The target is a bacterial protein of the gamma carbonic anhydrase family. Its binding site here spans strands and loops rich in small or nonpolar residues, together with a neighboring helical stretch bearing several arginines.

Target sequence: MPSPRPGGDHPTRLTIAPDAFVAPGAVIVGEVSIGAASTVWYGSVLRGDIEPVRIGSRSNVQDLCVIHVDEGYPAVIGDRVTIGHRAVVHGAVLEDDCLIGMGAVVLSGATVRRGAVVAAGAVVREGFEVPSGTVCAGVPGRIIGEVDEATARRVAEGVERYVRYGRLYREGRLGGGPYGGA

Starting 63-residue minibinder: GDEELKDLLKEILIFAATVEEAKEVLEDPDNAEIRKKLESYLKKNGLSLDDFYEAFEAFIKEQ

Predicted structure:
């Protein structure tokens, strides 16, 4: 007979694409979906316990990120989204091609529209909308300009780099193997 | 003021919240385009990379 776990049951319902990469040390709990060629890096926590966490294709959740939810506010991450190291995404919608800078915080009910950029260290307050193709920076976050073509290209190139890194790490060809080379 | 410098500062701010992070961004071979823009700006204006980092530090404090 299975024993009950401390704090009750938290059955994990994972839908992870076969070619996705999930690093050792990442913690994924609850209802979580991760699309094709997406990557989740070391020490990140994805917790879809109250609402789901959904991540599209070719998106990257870099090291030490937290993705959590609120009642009524799932975390919905689109395709080709970059979530930089140590970012927090909490019950927010991140549309395709956007970038969340390292150390940024995106709070419940916020929406980061297609191709927008949340600069490193910024805090996007609850319910705030970052319009398509704009840059949000600071604490509290405010719109400081538009994403130019060079920046959009660099974001896209970063997406492709993380897809390639995910493949190499899965194959044991970078980083000493999928679980640190043991 | 100097719109080219402001654009460079904004471009780095996307990826860096501290001077140390900015140094890492600019030293990363994957960011050569940003570095080339900055080096061109510095040369044109007779400025050093340290001058840029001082401006960047002031800029992040304003955000």

All structures and binding effects below were computed, and none has been tested experimentally. Each mutant was made from, and compared with, the best design up to that point, called the reference. Residues numbered up to 63 belong to the binder, and all higher numbers to the target.

The first mutant, p.Phe15Tyr with p.Ile34Ala, ranked worse. Phe15 in helix 1 had grazed target Leu99, Met102, Ala120 and Arg154, while Ile34 in helix 3 lay against Arg154. The mutant could not be placed reliably, so a cost from the added hydroxyl or the shortened side chain could only be inferred.

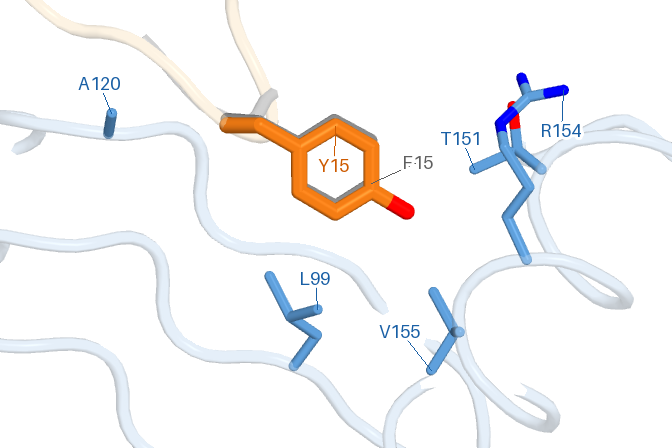
The p.Phe15Tyr site near target Leu99, Ala120 and Arg154, with the old side chain gray, the new one orange and target residues blue. Here and below, any dashes link polar atoms that lie close in one sampled model; the text counts only contacts that most of the models share.

Together, p.Glu11Asn, p.Ala17Gly and p.Glu33Asp were predicted to be neutral. Position 11 traded a salt bridge with target Arg154 for a hydrogen bond to Thr151, and Asp33 paired with Arg154 instead of Arg153. Loop residue 17 lost most of its contact with Ala120, and Lys10 lost its hydrogen bond to the Ile144 backbone. The starting design remained the reference.

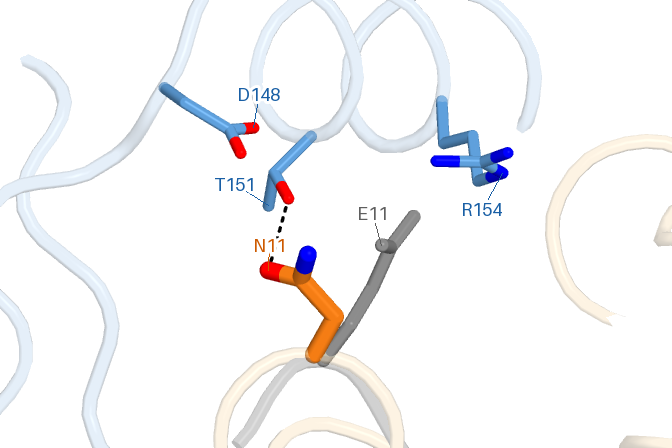
The p.Glu11Asn site with target Asp148, Thr151 and Arg154.

Predicted affinity was higher with p.Asp7Lys, p.Lys10Met and p.Lys61Ala. Lys10 in helix 1 had rested on target Ile144 and hydrogen-bonded to its backbone. Methionine gave up that bond but packed across Val135, Ile144 and Gly145, as suits a flexible, nonpolar side chain. Positions 7 and 61 made no lasting contact before or after, so Met10 was the likeliest contributor, although it was not tested alone. This mutant became the reference.

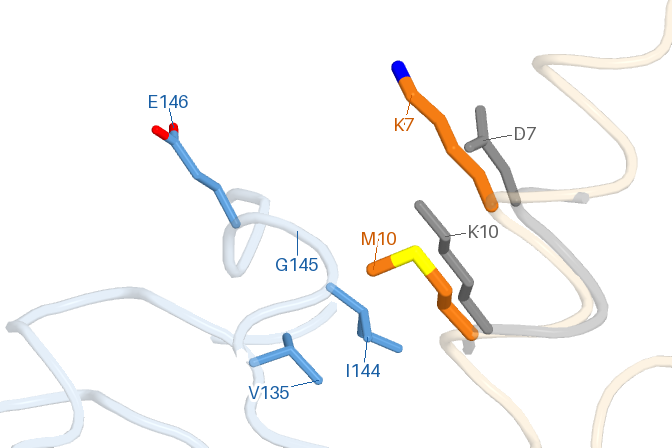
The p.Lys10Met and p.Asp7Lys sites beside target Val135, Ile144, Gly145 and Glu146.

The combination of p.Asn31Tyr, p.Glu33Tyr and p.Phe59Ile ranked far worse. Loop residue Asn31 had hydrogen-bonded to target Arg154, Glu33 had paired with Arg153, and Phe59 in helix 4 had brushed Ile144. Losing the acid may have mattered, but no dependable model emerged to separate the effects.

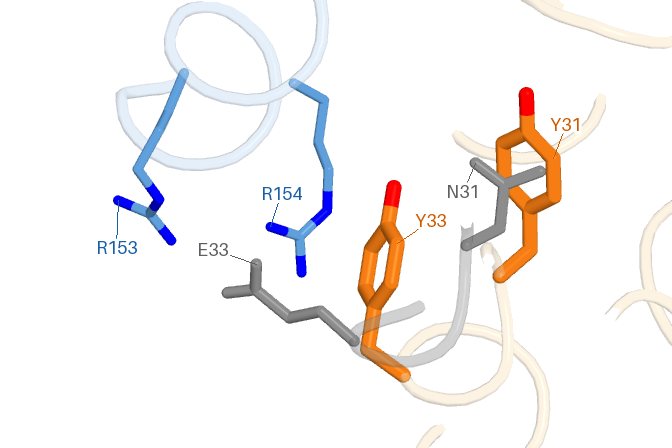
The p.Glu33Tyr and p.Asn31Tyr sites with target Arg153 and Arg154.

Next, p.Ile34Glu with p.Gln63Thr was expected to reduce affinity. It removed the nonpolar side chain lying on target Arg154 and shortened the terminal residue, which had hydrogen-bonded to Arg142. The binding mode was uncertain, and an extra acid near an arginine was apparently no guarantee of improvement.

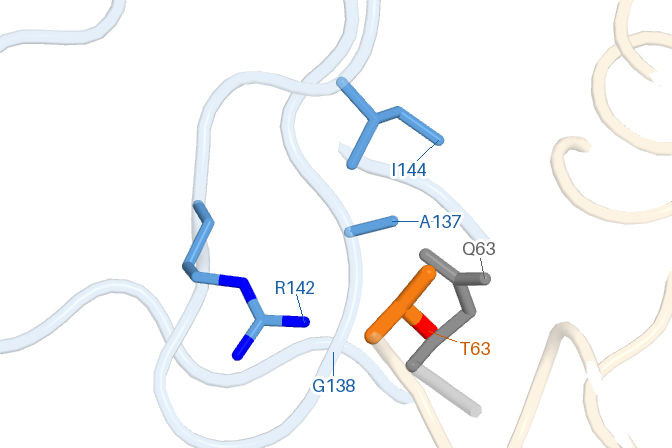
The p.Gln63Thr site near target Arg142 and Ile144.

On its own, p.Glu33Asp left predicted affinity about the same. The shorter acid again switched its salt bridge from target Arg153 to Arg154. Meanwhile, Asn31 lost its hydrogen bond to Arg154 and Lys37 came close to that like charge, perhaps offsetting any gain. The reference was unchanged.

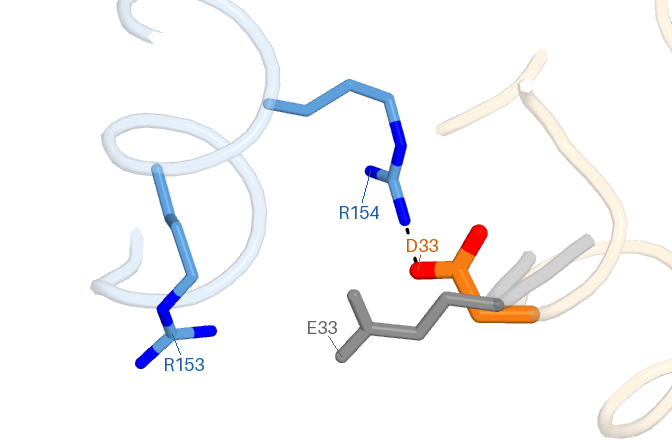
The p.Glu33Asp site with target Arg153 and Arg154.

A mutant carrying p.Glu21Asp, p.Glu33Asp and p.Gln63His was expected to be a weaker binder. Glu21 in helix 2 had lain against target Met102, and Gln63 had bonded to Arg142. The new contacts could not be resolved. Since Asp33 alone had been neutral, suspicion fell on the shorter acid at 21 or the terminal histidine.

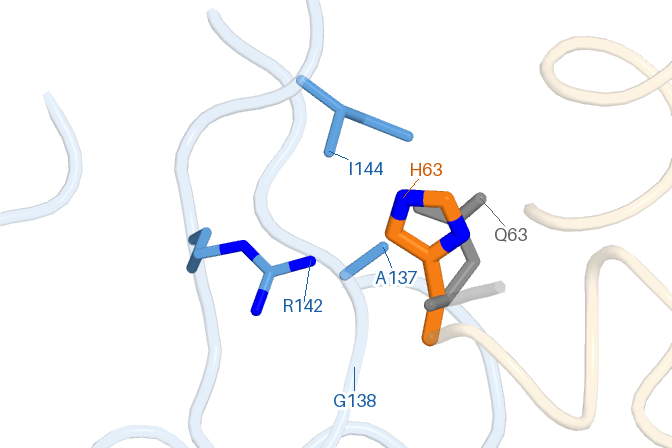
The p.Gln63His site near target Arg142 and Ile144.

Predicted affinity was much lower with p.Phe15Leu, p.Asp30Gly and p.Glu62Tyr. In the reference, Phe15 packed against target Arg154, loop residue Asp30 formed a salt bridge with Arg161, and Glu62 lightly touched Arg142. Glycine cannot supply that bridge and tends to loosen a loop, a plausible cost, though the mutant gave no trustworthy complex.

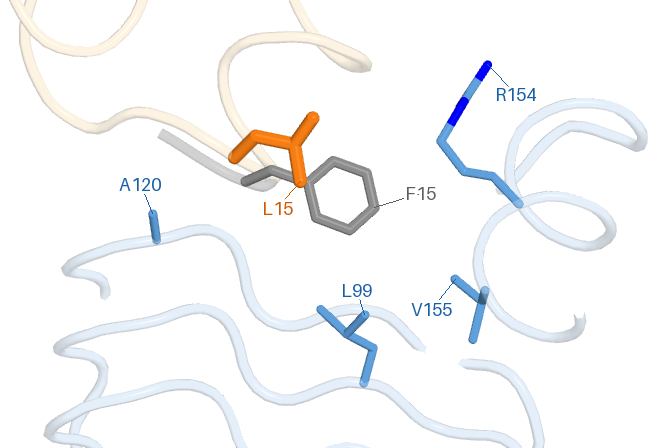
The p.Phe15Leu site among target Leu99, Ala120, Arg154 and Val155.

The mutations p.Met10Ser, p.Glu11Asp and p.Glu33Gln were jointly predicted to be deleterious. Small, polar serine only grazed target Ile144, where methionine had covered the strand surface. Asp11 stayed near the like charge of Asp148, and uncharged Gln33 lost the bridge to Arg153. Lost packing and lost charge pairing could both have contributed.

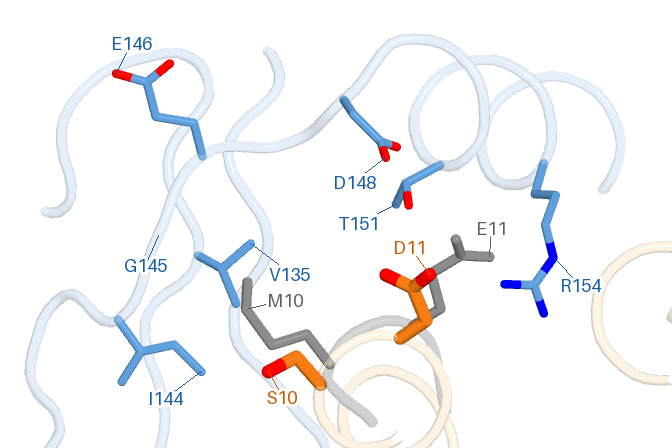
The p.Met10Ser and p.Glu11Asp sites near target Val135, Ile144 and Asp148.

Pairing p.Glu33Asp with p.Ile34Leu was expected to enhance affinity. Asp33 and Glu11 both formed salt bridges with target Arg154, while Asn31 lost its hydrogen bond there and Lys37 drew close. Because Asp33 alone had been neutral, leucine seemed to make the difference, by itself or with Asp33. It touched Arg154 less than isoleucine had, so direct packing did not explain the gain. Both mutations were carried forward.

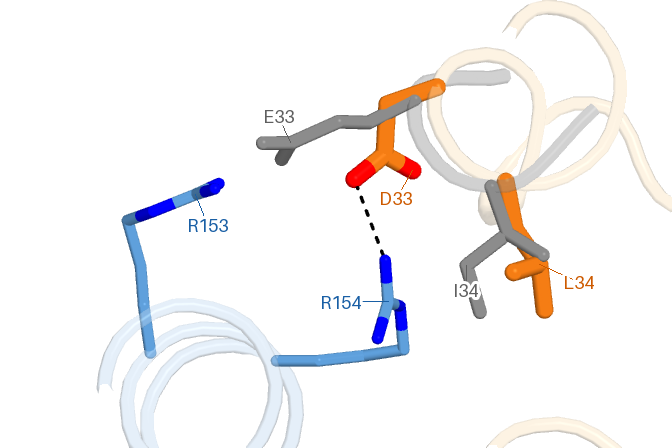
The p.Glu33Asp and p.Ile34Leu sites with target Arg153 and Arg154.

The single mutation p.Asn31Tyr was predicted to be strongly beneficial. Asparagine by now made only glancing contact with target Arg154, whereas tyrosine packed against it. An aromatic ring offers a broad surface for arginine's aliphatic stem and flat, charged tip, which probably outweighed the loss of the Glu11 salt bridge. The same mutation had ranked poorly with different companions in an earlier background, showing how a group can hide a useful member. This mutant became the reference.

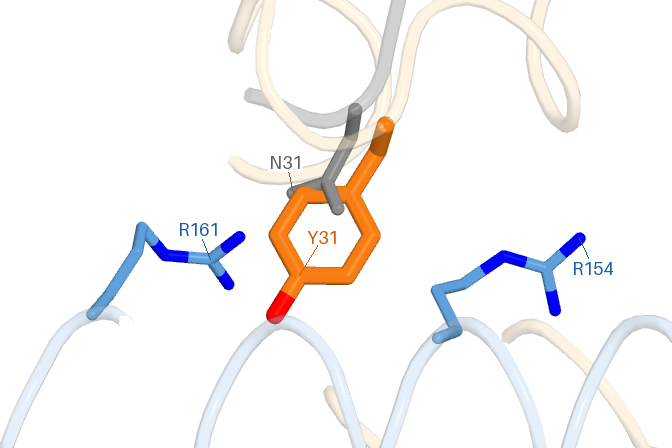
The p.Asn31Tyr site with target Arg154 and Arg161.

Introducing p.Leu13Phe and p.Leu34Phe was expected to reduce affinity sharply. Leu13 had packed against target Ala119 and made a backbone-to-backbone hydrogen bond with Ala120, while Leu34 now rested on Arg154. Bulkier rings may have crowded either spot, but the mutant's placement was too uncertain to tell.

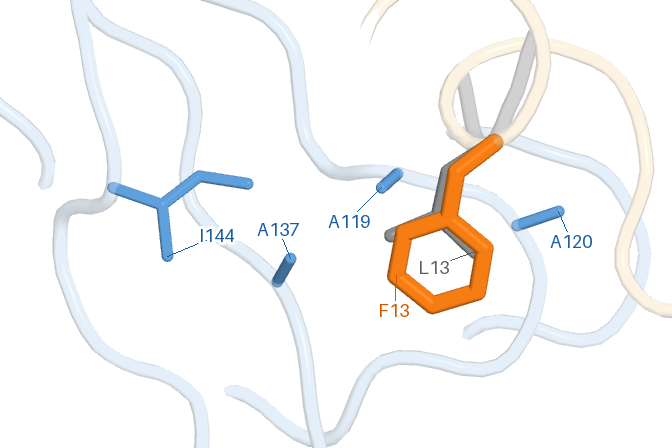
The p.Leu13Phe site near target Ala119, Ala120 and Ile144.

With p.Met10Phe, p.Phe15Tyr and p.Glu21Met, the design ranked far worse. Phe10 retained packing only on target Ile144, and Ile14 shifted from Val135 to Thr151. Tyr15 still lay on Arg154, and Glu11 regained its bridge there. Met21 packed against Met102 but gave up the salt bridge that Glu21 made with Arg86 in the reference. Poorer strand coverage and that missing bridge were plausible causes.

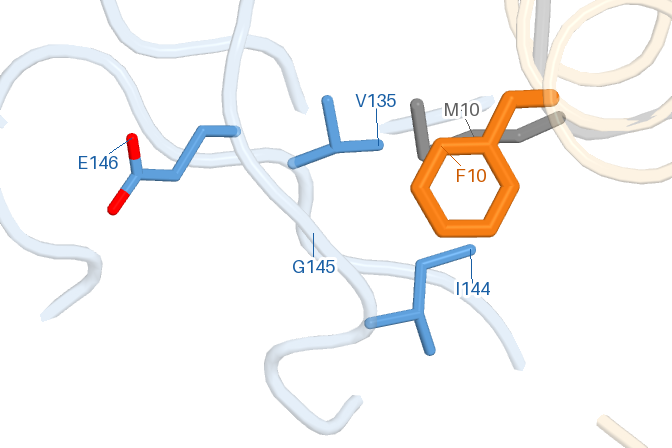
The p.Met10Phe site beside target Val135, Ile144 and Gly145.

The pair p.Ile14Asp and p.Asp30Tyr was predicted to be strongly deleterious. Ile14 had sat on target Val117 and Val135, its backbone hydrogen-bonded to Ala120, and Asp30 had paired with Arg161. No reliable complex was obtained. Placing a charge against valines and removing an arginine's acidic partner would each be expected to cost binding.

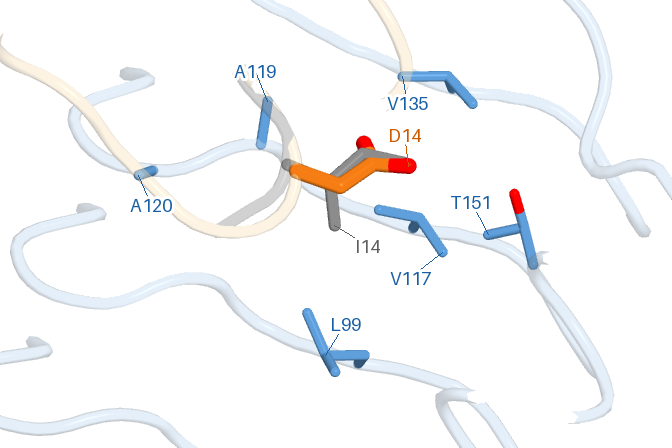
The p.Ile14Asp variant laid onto the earlier design's pose, near target Val117, Ala120 and Val135.

A much weaker binder was expected from p.Lys6Leu with p.Glu21Phe. Position 6 had no steady contact in either form. Phe21 lost the salt bridge to target Arg86 and found no replacement, pointing to position 21, although an indirect effect of Leu6 could not be excluded.

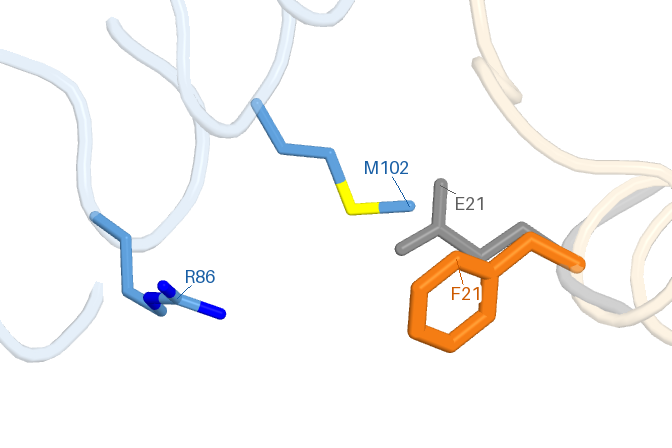
The p.Glu21Phe site with target Arg86 and Met102.

For p.Glu11Asn, p.Glu54Ala and p.Phe59Tyr, predicted affinity was lower. Asn11 replaced an unfavorable approach to target Asp148 with a hydrogen bond to Thr151. In helix 4, position 54 stayed out of steady contact and position 59 still only skimmed Ile144. These contacts did not account for the decline.

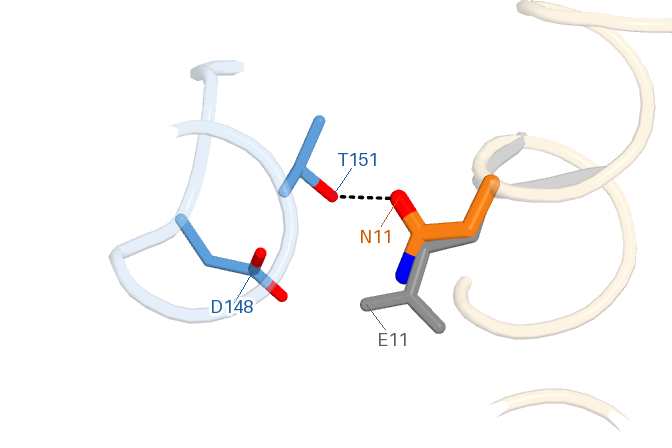
The p.Glu11Asn site with target Asp148 and Thr151.

The mutant with p.Lys6Arg, p.Phe15Leu and p.Gln63Met ranked about level with the reference. Arg6 gained a hydrogen bond to the target Ile144 backbone, and Glu11 bridged to Arg154. Residue 63 exchanged a backbone bond with Val139 for one with Arg142 and packed on Ile144. However, Leu15 only brushed Arg154, and Met10 lost contact with Gly145. Gains and losses may have canceled, and the reference stayed.

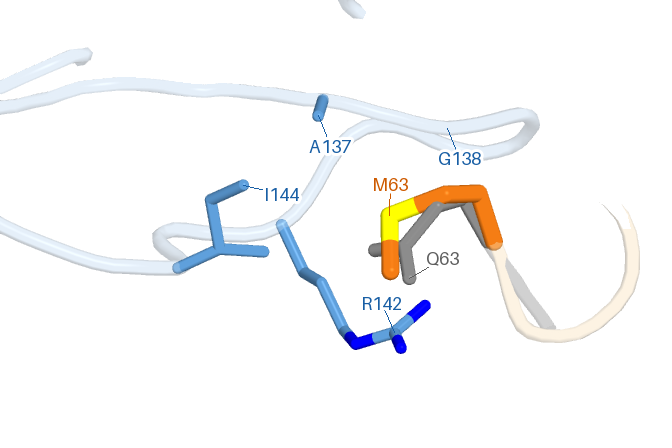
The p.Gln63Met site near target Arg142 and Ile144.

The best design therefore carried p.Asp7Lys, p.Lys10Met, p.Asn31Tyr, p.Glu33Asp and p.Ile34Leu. It ranked far better than the start, with a confidently modeled interface in which Lys7 also formed a salt bridge with target Asp148.

Final sequence: GDEELKKLLMEILIFAATVEEAKEVLEDPDYADLRKKLESYLKKNGLSLDDFYEAFEAFIAEQ

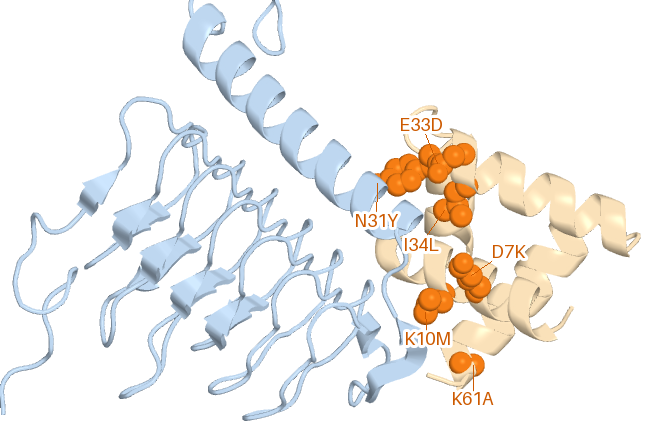
The final complex, with the target pale blue, the binder pale orange and side chains that differ from the start as orange spheres.

The predictions favored a binder whose first helix laid nonpolar side chains on the target's strands and loops: flexible Met10 across Val135, Ile144 and Gly145, Leu13 against Ala119, and Ile14 on Val117 and Val135. The backbones of residues 13 and 14 hydrogen-bonded to Ala120. Around target Arg154, the models favored an aromatic ring at 31, the best-isolated gain, supported by Phe15, Leu34 and an acid at 33. Glu21 facing Arg86, Asp30 facing Arg161 and Lys7 facing Asp148 supplied complementary charges.

The predictions disfavored serine or phenylalanine at 10, extra bulk at 13, a charge at 14, alanine, glutamate or phenylalanine at 34, replacement of Glu21 or Asp30, and loss of the acid at 33. Each of these was tested alongside other mutations, so they are cautions about combinations, with the individual costs still uncertain.